A tyrosine on one strand of the target, a DUF3617 family protein from the Telluria group, offers an aromatic face to a binder. The site also takes in small nonpolar side chains, cysteines and charged loops. The binder here is a nanobody of 113 residues. All structures are computed, and the effect of each change on binding comes from calculation rather than measurement.

Target sequence: MRHITKGFLAGALIFGFAFAAPQNTWDGTYSAFSGYFLLYSNDLAEKAPPTKADRRASFAVQGAIAKTLFESIGPDQKDACGASTDLRIRSRGDLSCTHYKPDKKNPYTCHFGLDLKTGKSIAGSIC

Starting nanobody: DVQLQASGGGSVQAGGSLRLSCVASQNISRLFTLGWYRQVPGSQRERVALIYGRRIIYAGSVEGRFTISRDNAKNSIYLQMNNLKPEDSAVYYCRAERFENYWGQGTQVTVSS

Computed backbone of the complex, before any changes:
């Protein structure tokens, strides 16, 4: 008579803890954001309704993504476009972000744009 | 919300000068467009001068006579109006844009011949 002793691993408990992984762990999924967009033609200073031949988008994002973008670029621009004790400005390429301290609801805003004919990055705001 | 207060209007003889001021309730660098418009009774508002970023645009009828400027430290925009003509008589409104349009209450300019 062969007695087979089978050891059980606690692997099921380890799988249970994998489901409870910390929520701040990166998992490769999308997060929602809020903001504004404008479709236009010409430049932002003389913006017009978009046309088939000239279509551009300006995006403004707010909330957590805007704070993350602001914190990911730097340094603060000291002499840019109305920078002050209340308004911090950062930019990198076509990305421009502001931190407006008095706005407790949406203190961070970031702008970027696309040329919809070409898919290429453009500025989303003018400084 | 952005609140705008316009001032500096008045009566002046043709050839005279006036300086309009507009004070904003927020840092004007966070605003996209800053400008001056004017209206005579019975007509629609017309653009006089506009700042968008570093670009400045004037109505042809005022170019060379009017100068728009800004002072970010004072959250203010200005319209210097020189060589005034009777045709410049109107209510002048300051405008700001950040996602929405914001208008001042207006200031009367009267130019007599």
């Amino acid at each position: 008579m062969r007695h087979i002793t089978k050891g059980f691993l606690a692997g099921a408990l380890i799988f249970g803890f994998a489901f409870a992984a910390p929520q701040n762990t990166w998992d490769g999924t999308y997060s929602a954001f809020s903001g504004y967009f404008l479709l236009y033609s010409n430049d932002l200073a003389e913006k017009a309704p978009p046309t088939k031949a000239d279509r551009r988008a300006s995006f403004a994002v707010q909330g957590a993504i805007a704070k993350t973008l602001f914190e990911s670029i730097g340094p603060d621009q000291k002499d840019a476009c109305g920078a002050s004790t209340d308004l911090r400005i950062r930019s990198r390429g076509d990305l421009s972000c502001t931190h407006y301290k008095p706005d407790k609801k949406n203190p961070y805003t970031c702008h970027f744009g696309l040329d919809l004919k070409t898919g290429k990055s453009i500025a989303g705001s003018i400084c | 919300d952005v609140q705008l207060q316009a001032s500096g209007g008045g009566s002046v003889q043709a050839g005279g000068s006036l300086r309009l001021s507009c004070v904003a309730s927020q840092n004007i660098s966070r605003l996209f467009t800053l400008g001056w418009y004017r209206q005579v009774p019975g007509s629609q508002r017309e653009r006089v001068a506009l700042i968008y970023g570093r670009r400045i645009i004037y109505a042809g009828s005022v170019e060379g006579r009017f100068t728009i400027s800004r002072d970010n430290a004072k959250n203010s925009i200005y319209l210097q109006m020189n060589n005034l003509k009777p045709e410049d008589s109107a209510v002048y409104y300051c405008r700001a844009e950040r996602f929405e349009n914001y208008w001042g209450q207006g200031t009367q300019v009267t130019v007599s011949s």

Numbering runs sequentially along each chain, not by an antibody scheme. Every swap is in the binder, and each mutant is built on and compared with the current lead, the best design so far. The starting design is the first lead. Its CDR1 loop lies near the target's Tyr100, CDR2 near the target's Ala45 and Ile126, and CDR3 near the target's Tyr36 and Lys47.

## Neighbours in CDR3

Is swapping arginine 98 to glutamine and phenylalanine 99 to valine an upgrade? No, it is a large predicted downgrade.

In the lead, binder Arg98 hydrogen-bonds to target Thr109, and binder Phe99 rests against the target's Tyr36, Ala60 and His111. The mutant cannot be placed reliably on the target. Shorter side chains may fail to reach these partners, though either swap could be responsible.

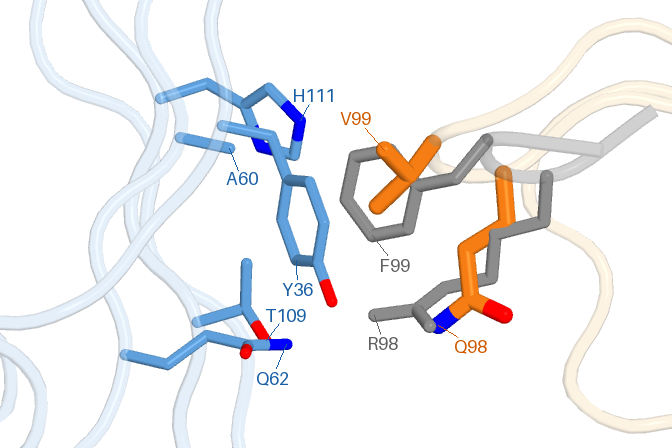
Arginine 98 to glutamine and phenylalanine 99 to valine near target Tyr36, Ala60 and Thr109, with old side chains gray, new ones orange and target residues blue. In every panel, a dashed line is a polar contact in that particular model; only those that persist from model to model count as bonds in the text.

## Small polar residues in CDR1

Does changing asparagine 27 to phenylalanine and serine 29 to aspartate raise, lower or preserve binding? It is predicted to lower it.

Binder Asn27 and Ser29 hydrogen-bond to the target loop around Gly82. The new Phe27 lies against target Leu87 and Tyr100 but cannot replace those bonds, and Asp29 only grazes Leu87. The binder shifts, and its Arg30 loses a salt bridge to target Asp103. The added ring apparently does not repay these losses.

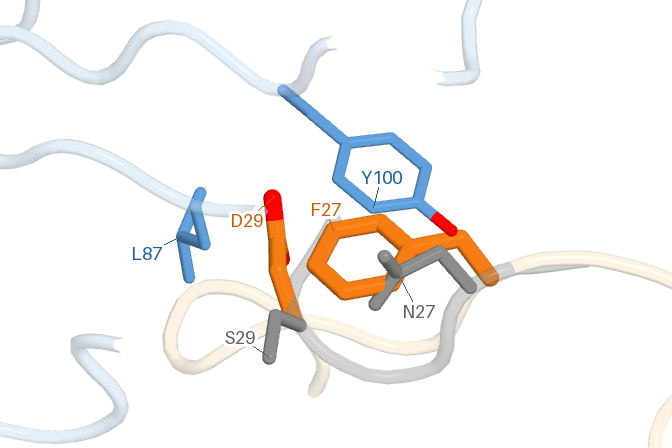
Asparagine 27 to phenylalanine and serine 29 to aspartate near target Leu87 and Tyr100, with the old binder laid onto the new pose.

## Positions 30 and 99

What happens if you change arginine 30 to glycine and phenylalanine 99 to valine? Predicted binding drops sharply.

Glycine removes the side chain that touched target Tyr100 and paired with Asp103, while valine removes the ring beside target Tyr36. No dependable binding arrangement emerges. Valine 99 recurs from the earlier pair, making it a suspect without clearing the glycine.

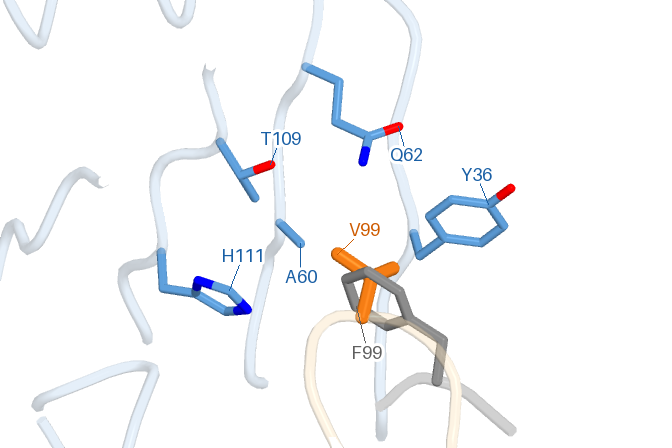
Phenylalanine 99 to valine near target Tyr36, Ala60 and His111.

## A hydroxyl and an amide

Is phenylalanine 32 to tyrosine, with arginine 55 to asparagine, an upgrade? No, the prediction is a sideways move, and the lead stays.

Binder Tyr32 still sits against target His111 and now hydrogen-bonds to it. Binder Asn55 gives up arginine's salt bridges to target Asp43 and Glu46, and CDR1 loses some hydrogen bonding. The gain may offset the losses, or these contacts may matter little.

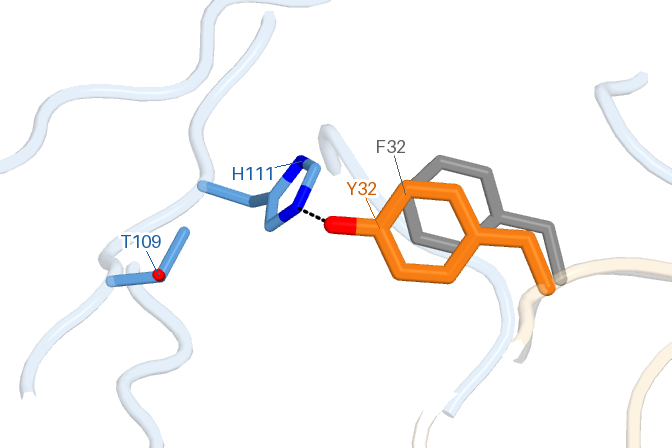
Phenylalanine 32 to tyrosine near target Thr109 and His111.

## Rings in CDR1

Do arginine 30 to tyrosine and leucine 31 to phenylalanine raise, lower or preserve binding? They are expected to preserve it, so neither is kept.

Binder Tyr30 maintains contact with target Tyr100 but cannot form a salt bridge with Asp103. Binder Phe31, like the leucine before it, finds no lasting partner. Small gains elsewhere, including a bond from binder Arg54 to the backbone of target Asp79, may compensate.

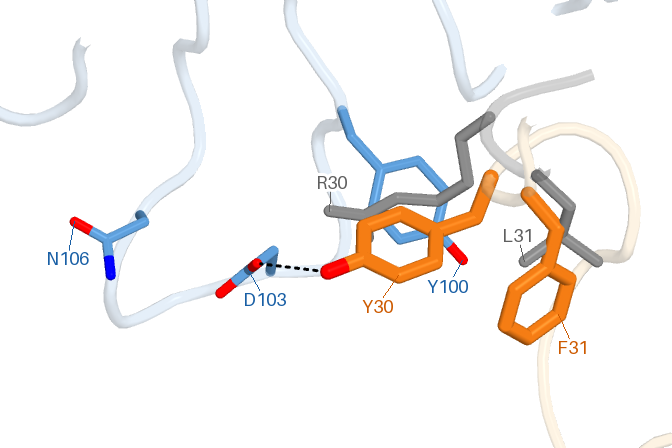
Arginine 30 to tyrosine and leucine 31 to phenylalanine near target Tyr100 and Asp103.

## Moving an arginine

Suppose you swap arginine 30 to valine and leucine 31 to arginine: what happens? Predicted binding increases, and this mutant becomes the current lead.

The binder shifts, setting Val30 against the target's Cys81, Gly82 and Leu87. Binder Arg31 lays its long side chain along target Leu87 and Tyr100, where the old leucine had no steady partner. Engaging both positions plausibly outweighs the hydrogen bonds lost from binder Asn27 and Ser29, although the credit belongs to the pair.

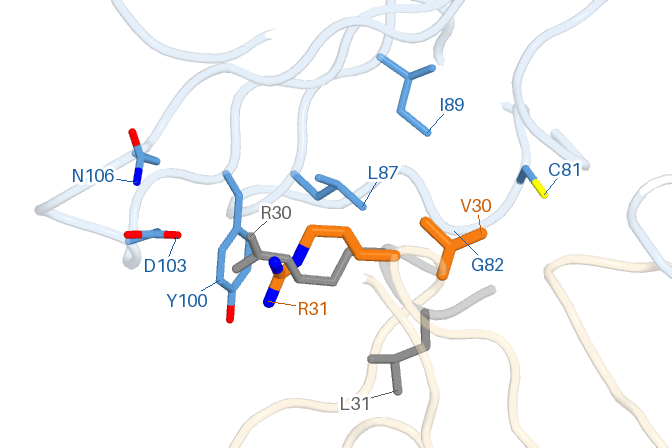
Arginine 30 to valine and leucine 31 to arginine near target Cys81, Gly82, Leu87 and Tyr100.

## Trading sizes

Would valine 30 to tyrosine and phenylalanine 99 to threonine be an upgrade? No, the computed result is a steep downgrade.

The swaps disturb the binder's contacts with target Leu87 and with Tyr36 and Ala60, and no trustworthy complex results. Tyrosine 30 was tolerated earlier, which points toward the missing ring at 99. With Arg31 now beside it, however, the tyrosine might also be crowded.

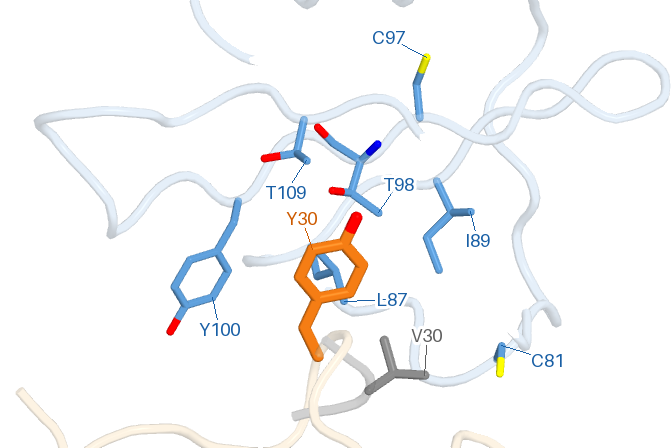
Valine 30 to tyrosine near target Cys81, Leu87 and Tyr100, with the mutant laid onto the earlier design's pose.

## Shorter side chains

Do isoleucine 57 to alanine and glutamate 97 to serine raise, lower or preserve binding? They lower it greatly in the prediction.

Binder Ile57 covers target Ala45 and Glu46, whereas alanine only brushes Glu46. Binder Glu97 forms a salt bridge with target Lys47, whereas serine makes no consistent contact. Both swaps loosen the hold on the same target loop, which probably explains the size of the drop.

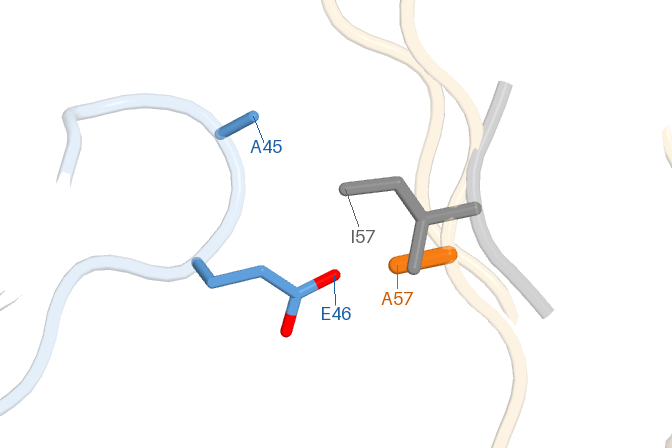
Isoleucine 57 to alanine near target Ala45 and Glu46.

## An indole and an acid

What happens with arginine 31 to tryptophan and phenylalanine 99 to aspartate? Modelled binding falls steeply.

The mutant has no reliable placement to inspect. Tryptophan may be too broad to follow arginine's path along target Leu87 and Tyr100. Aspartate brings a charge to the largely nonpolar patch at target Tyr36 and Ala60, where shedding its water would be costly.

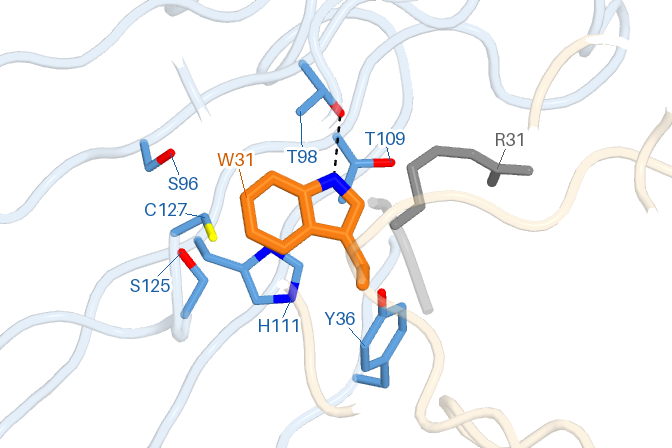
Arginine 31 to tryptophan with target Tyr36, Thr109 and His111.

## Lysines in CDR1 and CDR3

Is arginine 31 to lysine, with glutamate 97 to lysine, an upgrade? No, it is predicted to be far weaker.

Lysine keeps the charge at binder position 31 but lacks arginine's flat tip, which suits a ring like target Tyr100. At binder position 97 it reverses the charge facing target Lys47. Repulsion is a likely cause, though the calculation yields no convincing complex in which to check.

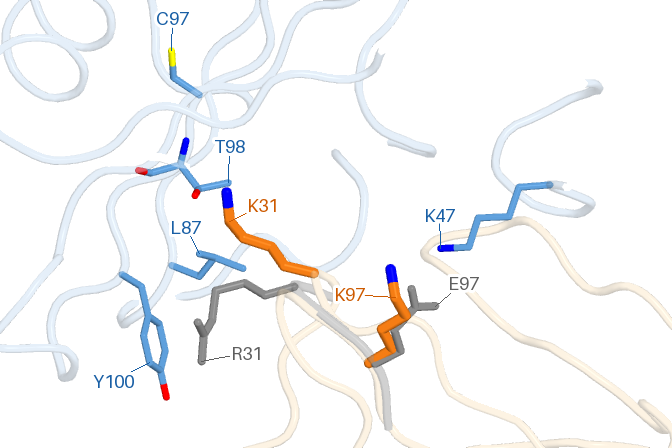
Arginine 31 to lysine and glutamate 97 to lysine near target Lys47, Leu87 and Tyr100, with the mutant laid onto the earlier design's pose.

## Different rings

Will tyrosine 52 to tryptophan and phenylalanine 99 to proline raise, lower or preserve binding? They are predicted to lower it severely.

In the lead, binder Tyr52 leans on target Ile126 and Cys127. The mutant's position on the target is uncertain. Proline constrains the backbone and cannot reach as far as phenylalanine, so it could explain the result alone, leaving tryptophan's effect unknown.

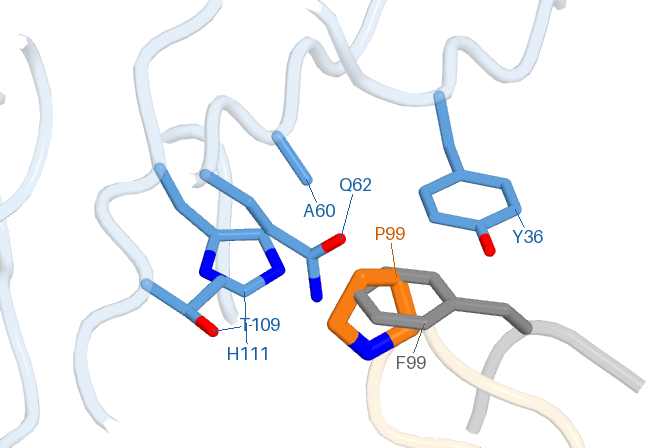
Phenylalanine 99 to proline near target Tyr36, Ala60 and His111.

## Acids in CDR2

What if you introduce leucine 50 to aspartate and tyrosine 52 to glutamate? Predicted binding decreases.

Binder Asp50 loses leucine's faint contact with target Ala45. Binder Glu52 still touches target Ile126 but not Cys127, and the binder shifts. Acids probably suit this surface poorly, since it is nonpolar and flanked by the target's own Asp43 and Glu46.

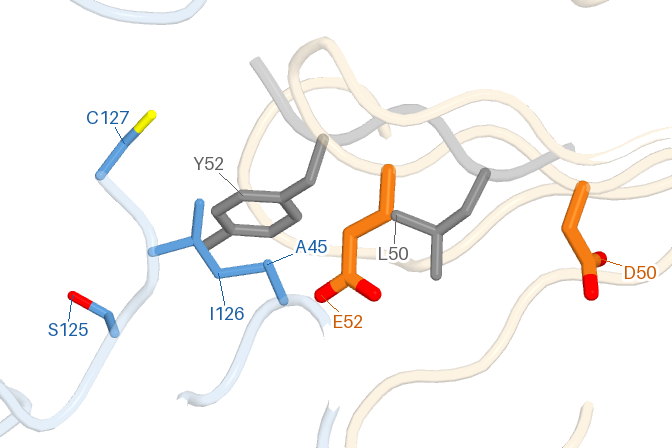
Leucine 50 to aspartate and tyrosine 52 to glutamate near target Ala45, Ile126 and Cys127.

## Positions 31 and 52

Are arginine 31 to isoleucine and tyrosine 52 to lysine an upgrade? No, they are a major predicted downgrade.

The binder adopts a different orientation. Its Ile31 no longer holds target Leu87 and Tyr100, and its Lys52 leaves target Ile126 and Cys127, merely skimming Ala45. The original residues may together help set how the nanobody sits.

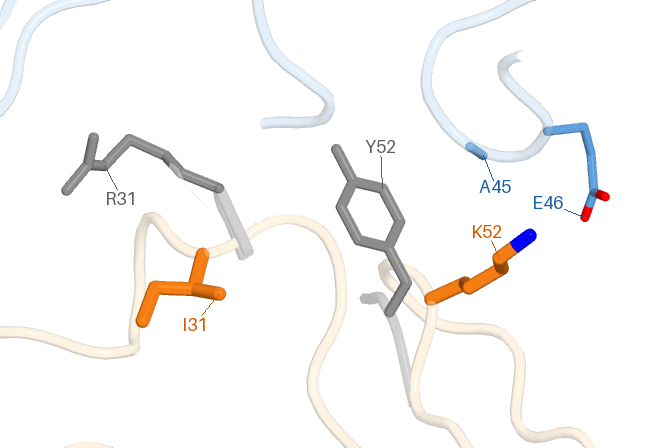
Arginine 31 to isoleucine and tyrosine 52 to lysine with target Ala45 and Glu46, the old binder laid onto the new pose.

## Neutral replacements

Do arginine 55 to serine and glutamate 97 to glutamine raise, lower or preserve binding? The calculation says they lower it.

Binder Ser55 loses the salt bridge to target Asp43 and hardly reaches Ile126. Binder Gln97 is about glutamate's size but, lacking its charge, only brushes target Lys47. An earlier mutant tolerated losing Arg55, so position 97 is the likelier cause, though the lead has since changed.

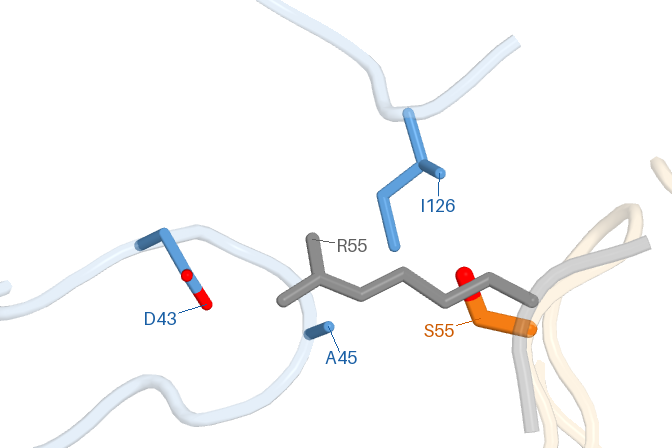
Arginine 55 to serine near target Asp43 and Ile126.

## Basic side chains

What happens when you swap arginine 55 to lysine and glutamate 100 to arginine? Binding is predicted to increase, and both swaps enter the current lead.

Binder Lys55 stays against target Ile126 but drops the salt bridge to Asp43. Binder position 100 has no steady partner before or after. The gains appear elsewhere: binder Arg31 pairs with target Asp103, Arg47 touches target Glu46, and Arg54 bonds to the backbone of target Asp79. A more positive binder may suit this acidic site, but the swapped residues' own contacts do not explain the result.

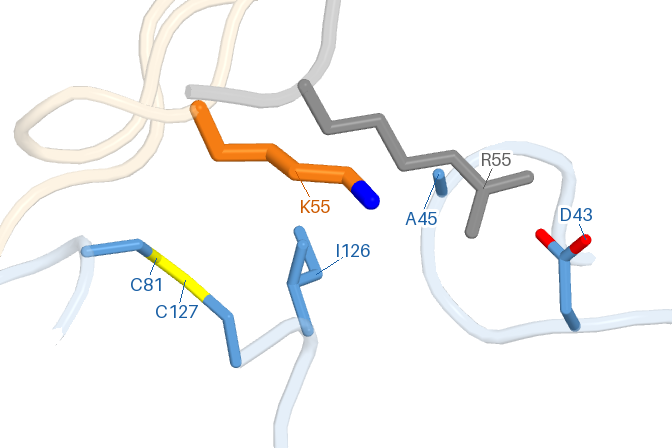
Arginine 55 to lysine near target Asp43 and Ile126.

## Polar residues at 31 and 99

Is arginine 31 to glutamine, with phenylalanine 99 to threonine, an upgrade? No, predicted binding is much worse.

Glutamine cannot reproduce binder Arg31's salt bridge to target Asp103, and threonine offers little surface to target Tyr36 and Ala60. Again the complex cannot be modelled with confidence, as with every mutant lacking Phe99.

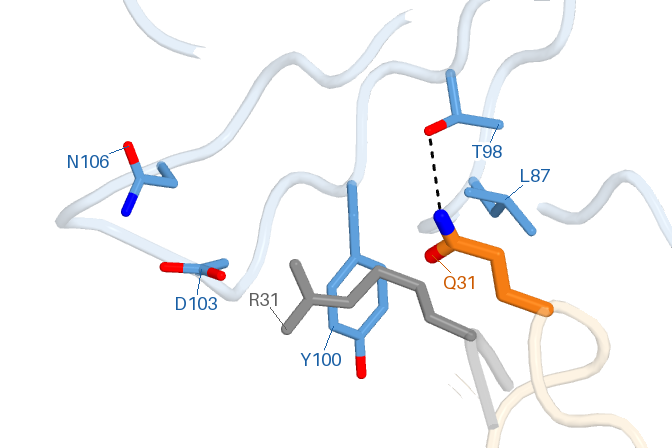
Arginine 31 to glutamine near target Leu87, Tyr100 and Asp103.

## Positions 29 and 95

Do serine 29 to glycine and arginine 95 to lysine raise, lower or preserve binding? They are predicted to preserve it, and the lead is unchanged.

Binder Gly29 gives up serine's contact with target Tyr100. Binder Arg95 sat close to the like-charged target Lys47, whereas Lys95 makes no regular contact. A small loss may cancel a small relief, or neither may matter much.

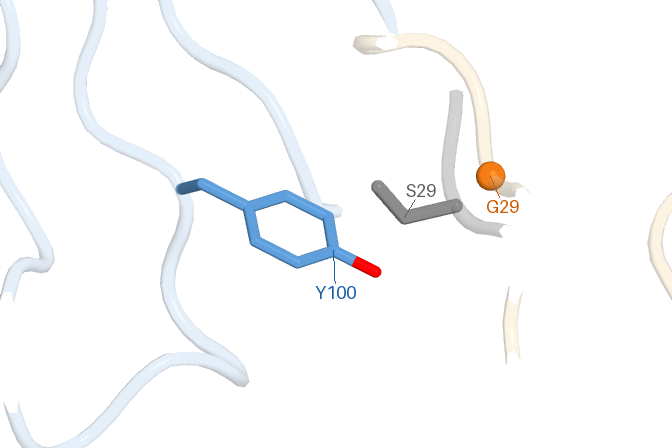
Serine 29 to glycine near target Tyr100.

## Aliphatic side chains

What happens if you make serine 29 to leucine and leucine 50 to isoleucine? Predicted binding increases, and the mutant becomes the current lead.

Binder Ile50 settles against target Ala45, which leucine only grazed, while Leu29 lacks serine's contact with target Tyr100. Binder Ile57 gains contact with target Glu46, and binder Arg95 no longer crowds target Lys47, although binder Arg47 loses a salt bridge to Glu46. A closer fit along this loop is a plausible explanation, but neither swap was tested alone.

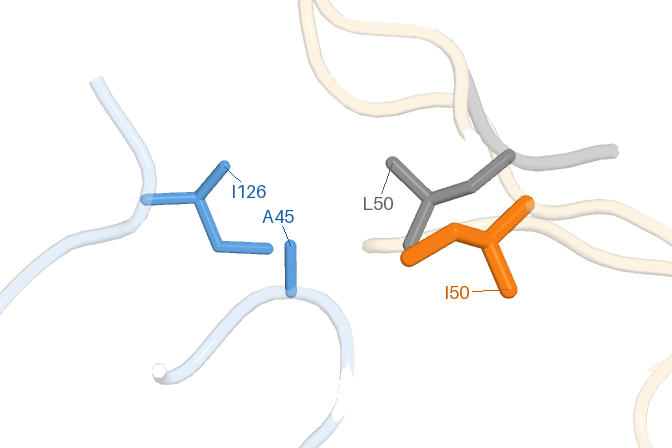
Leucine 50 to isoleucine near target Ala45 and Ile126.

## The resulting design

This lead is the best design overall, with a confidently modelled interface and predicted binding far better than the start. It carries Leu29, Val30, Arg31, Ile50, Lys55 and Arg100.

Final nanobody: DVQLQASGGGSVQAGGSLRLSCVASQNILVRFTLGWYRQVPGSQRERVAIIYGRKIIYAGSVEGRFTISRDNAKNSIYLQMNNLKPEDSAVYYCRAERFRNYWGQGTQVTVSS

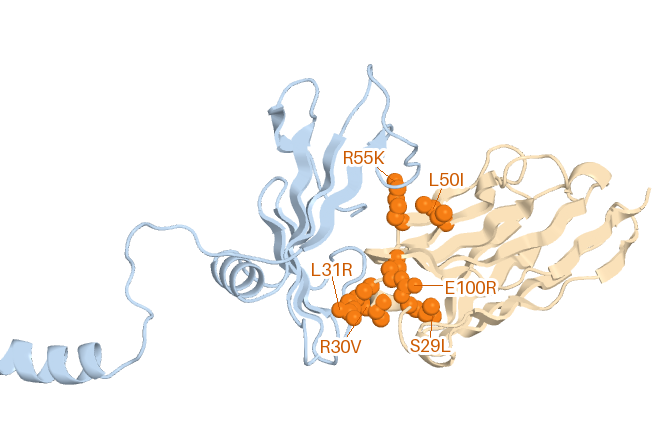
The whole final complex, with the target pale blue, the binder pale orange and side chains that differ from the start as orange spheres.

## What this target wants

Because the swaps came in pairs, each preference is an inference. In CDR3, the predictions favor phenylalanine at binder position 99 against target Tyr36 and Ala60, and an acid at 97 facing target Lys47. Binder Arg98 keeps its bond to target Thr109.

In CDR1, they favor compact, nonpolar Val30 against target Leu87 and Tyr100, with Arg31 reaching along Tyr100 to Asp103. Position 29 appears tolerant in the later designs.

In CDR2, they favor isoleucines at 50 and 57 over target Ala45, and Tyr52 against target Ile126 and Cys127. Binder Lys55 adds contact with Ile126 without needing a salt bridge, and Arg54 bonds to the backbone of target Asp79 and Ala80.

The predictions argue against removing the ring at binder position 99, neutralizing or reversing the charge at 97, replacing Arg31, shrinking Ile57, or putting charges at 50 and 52.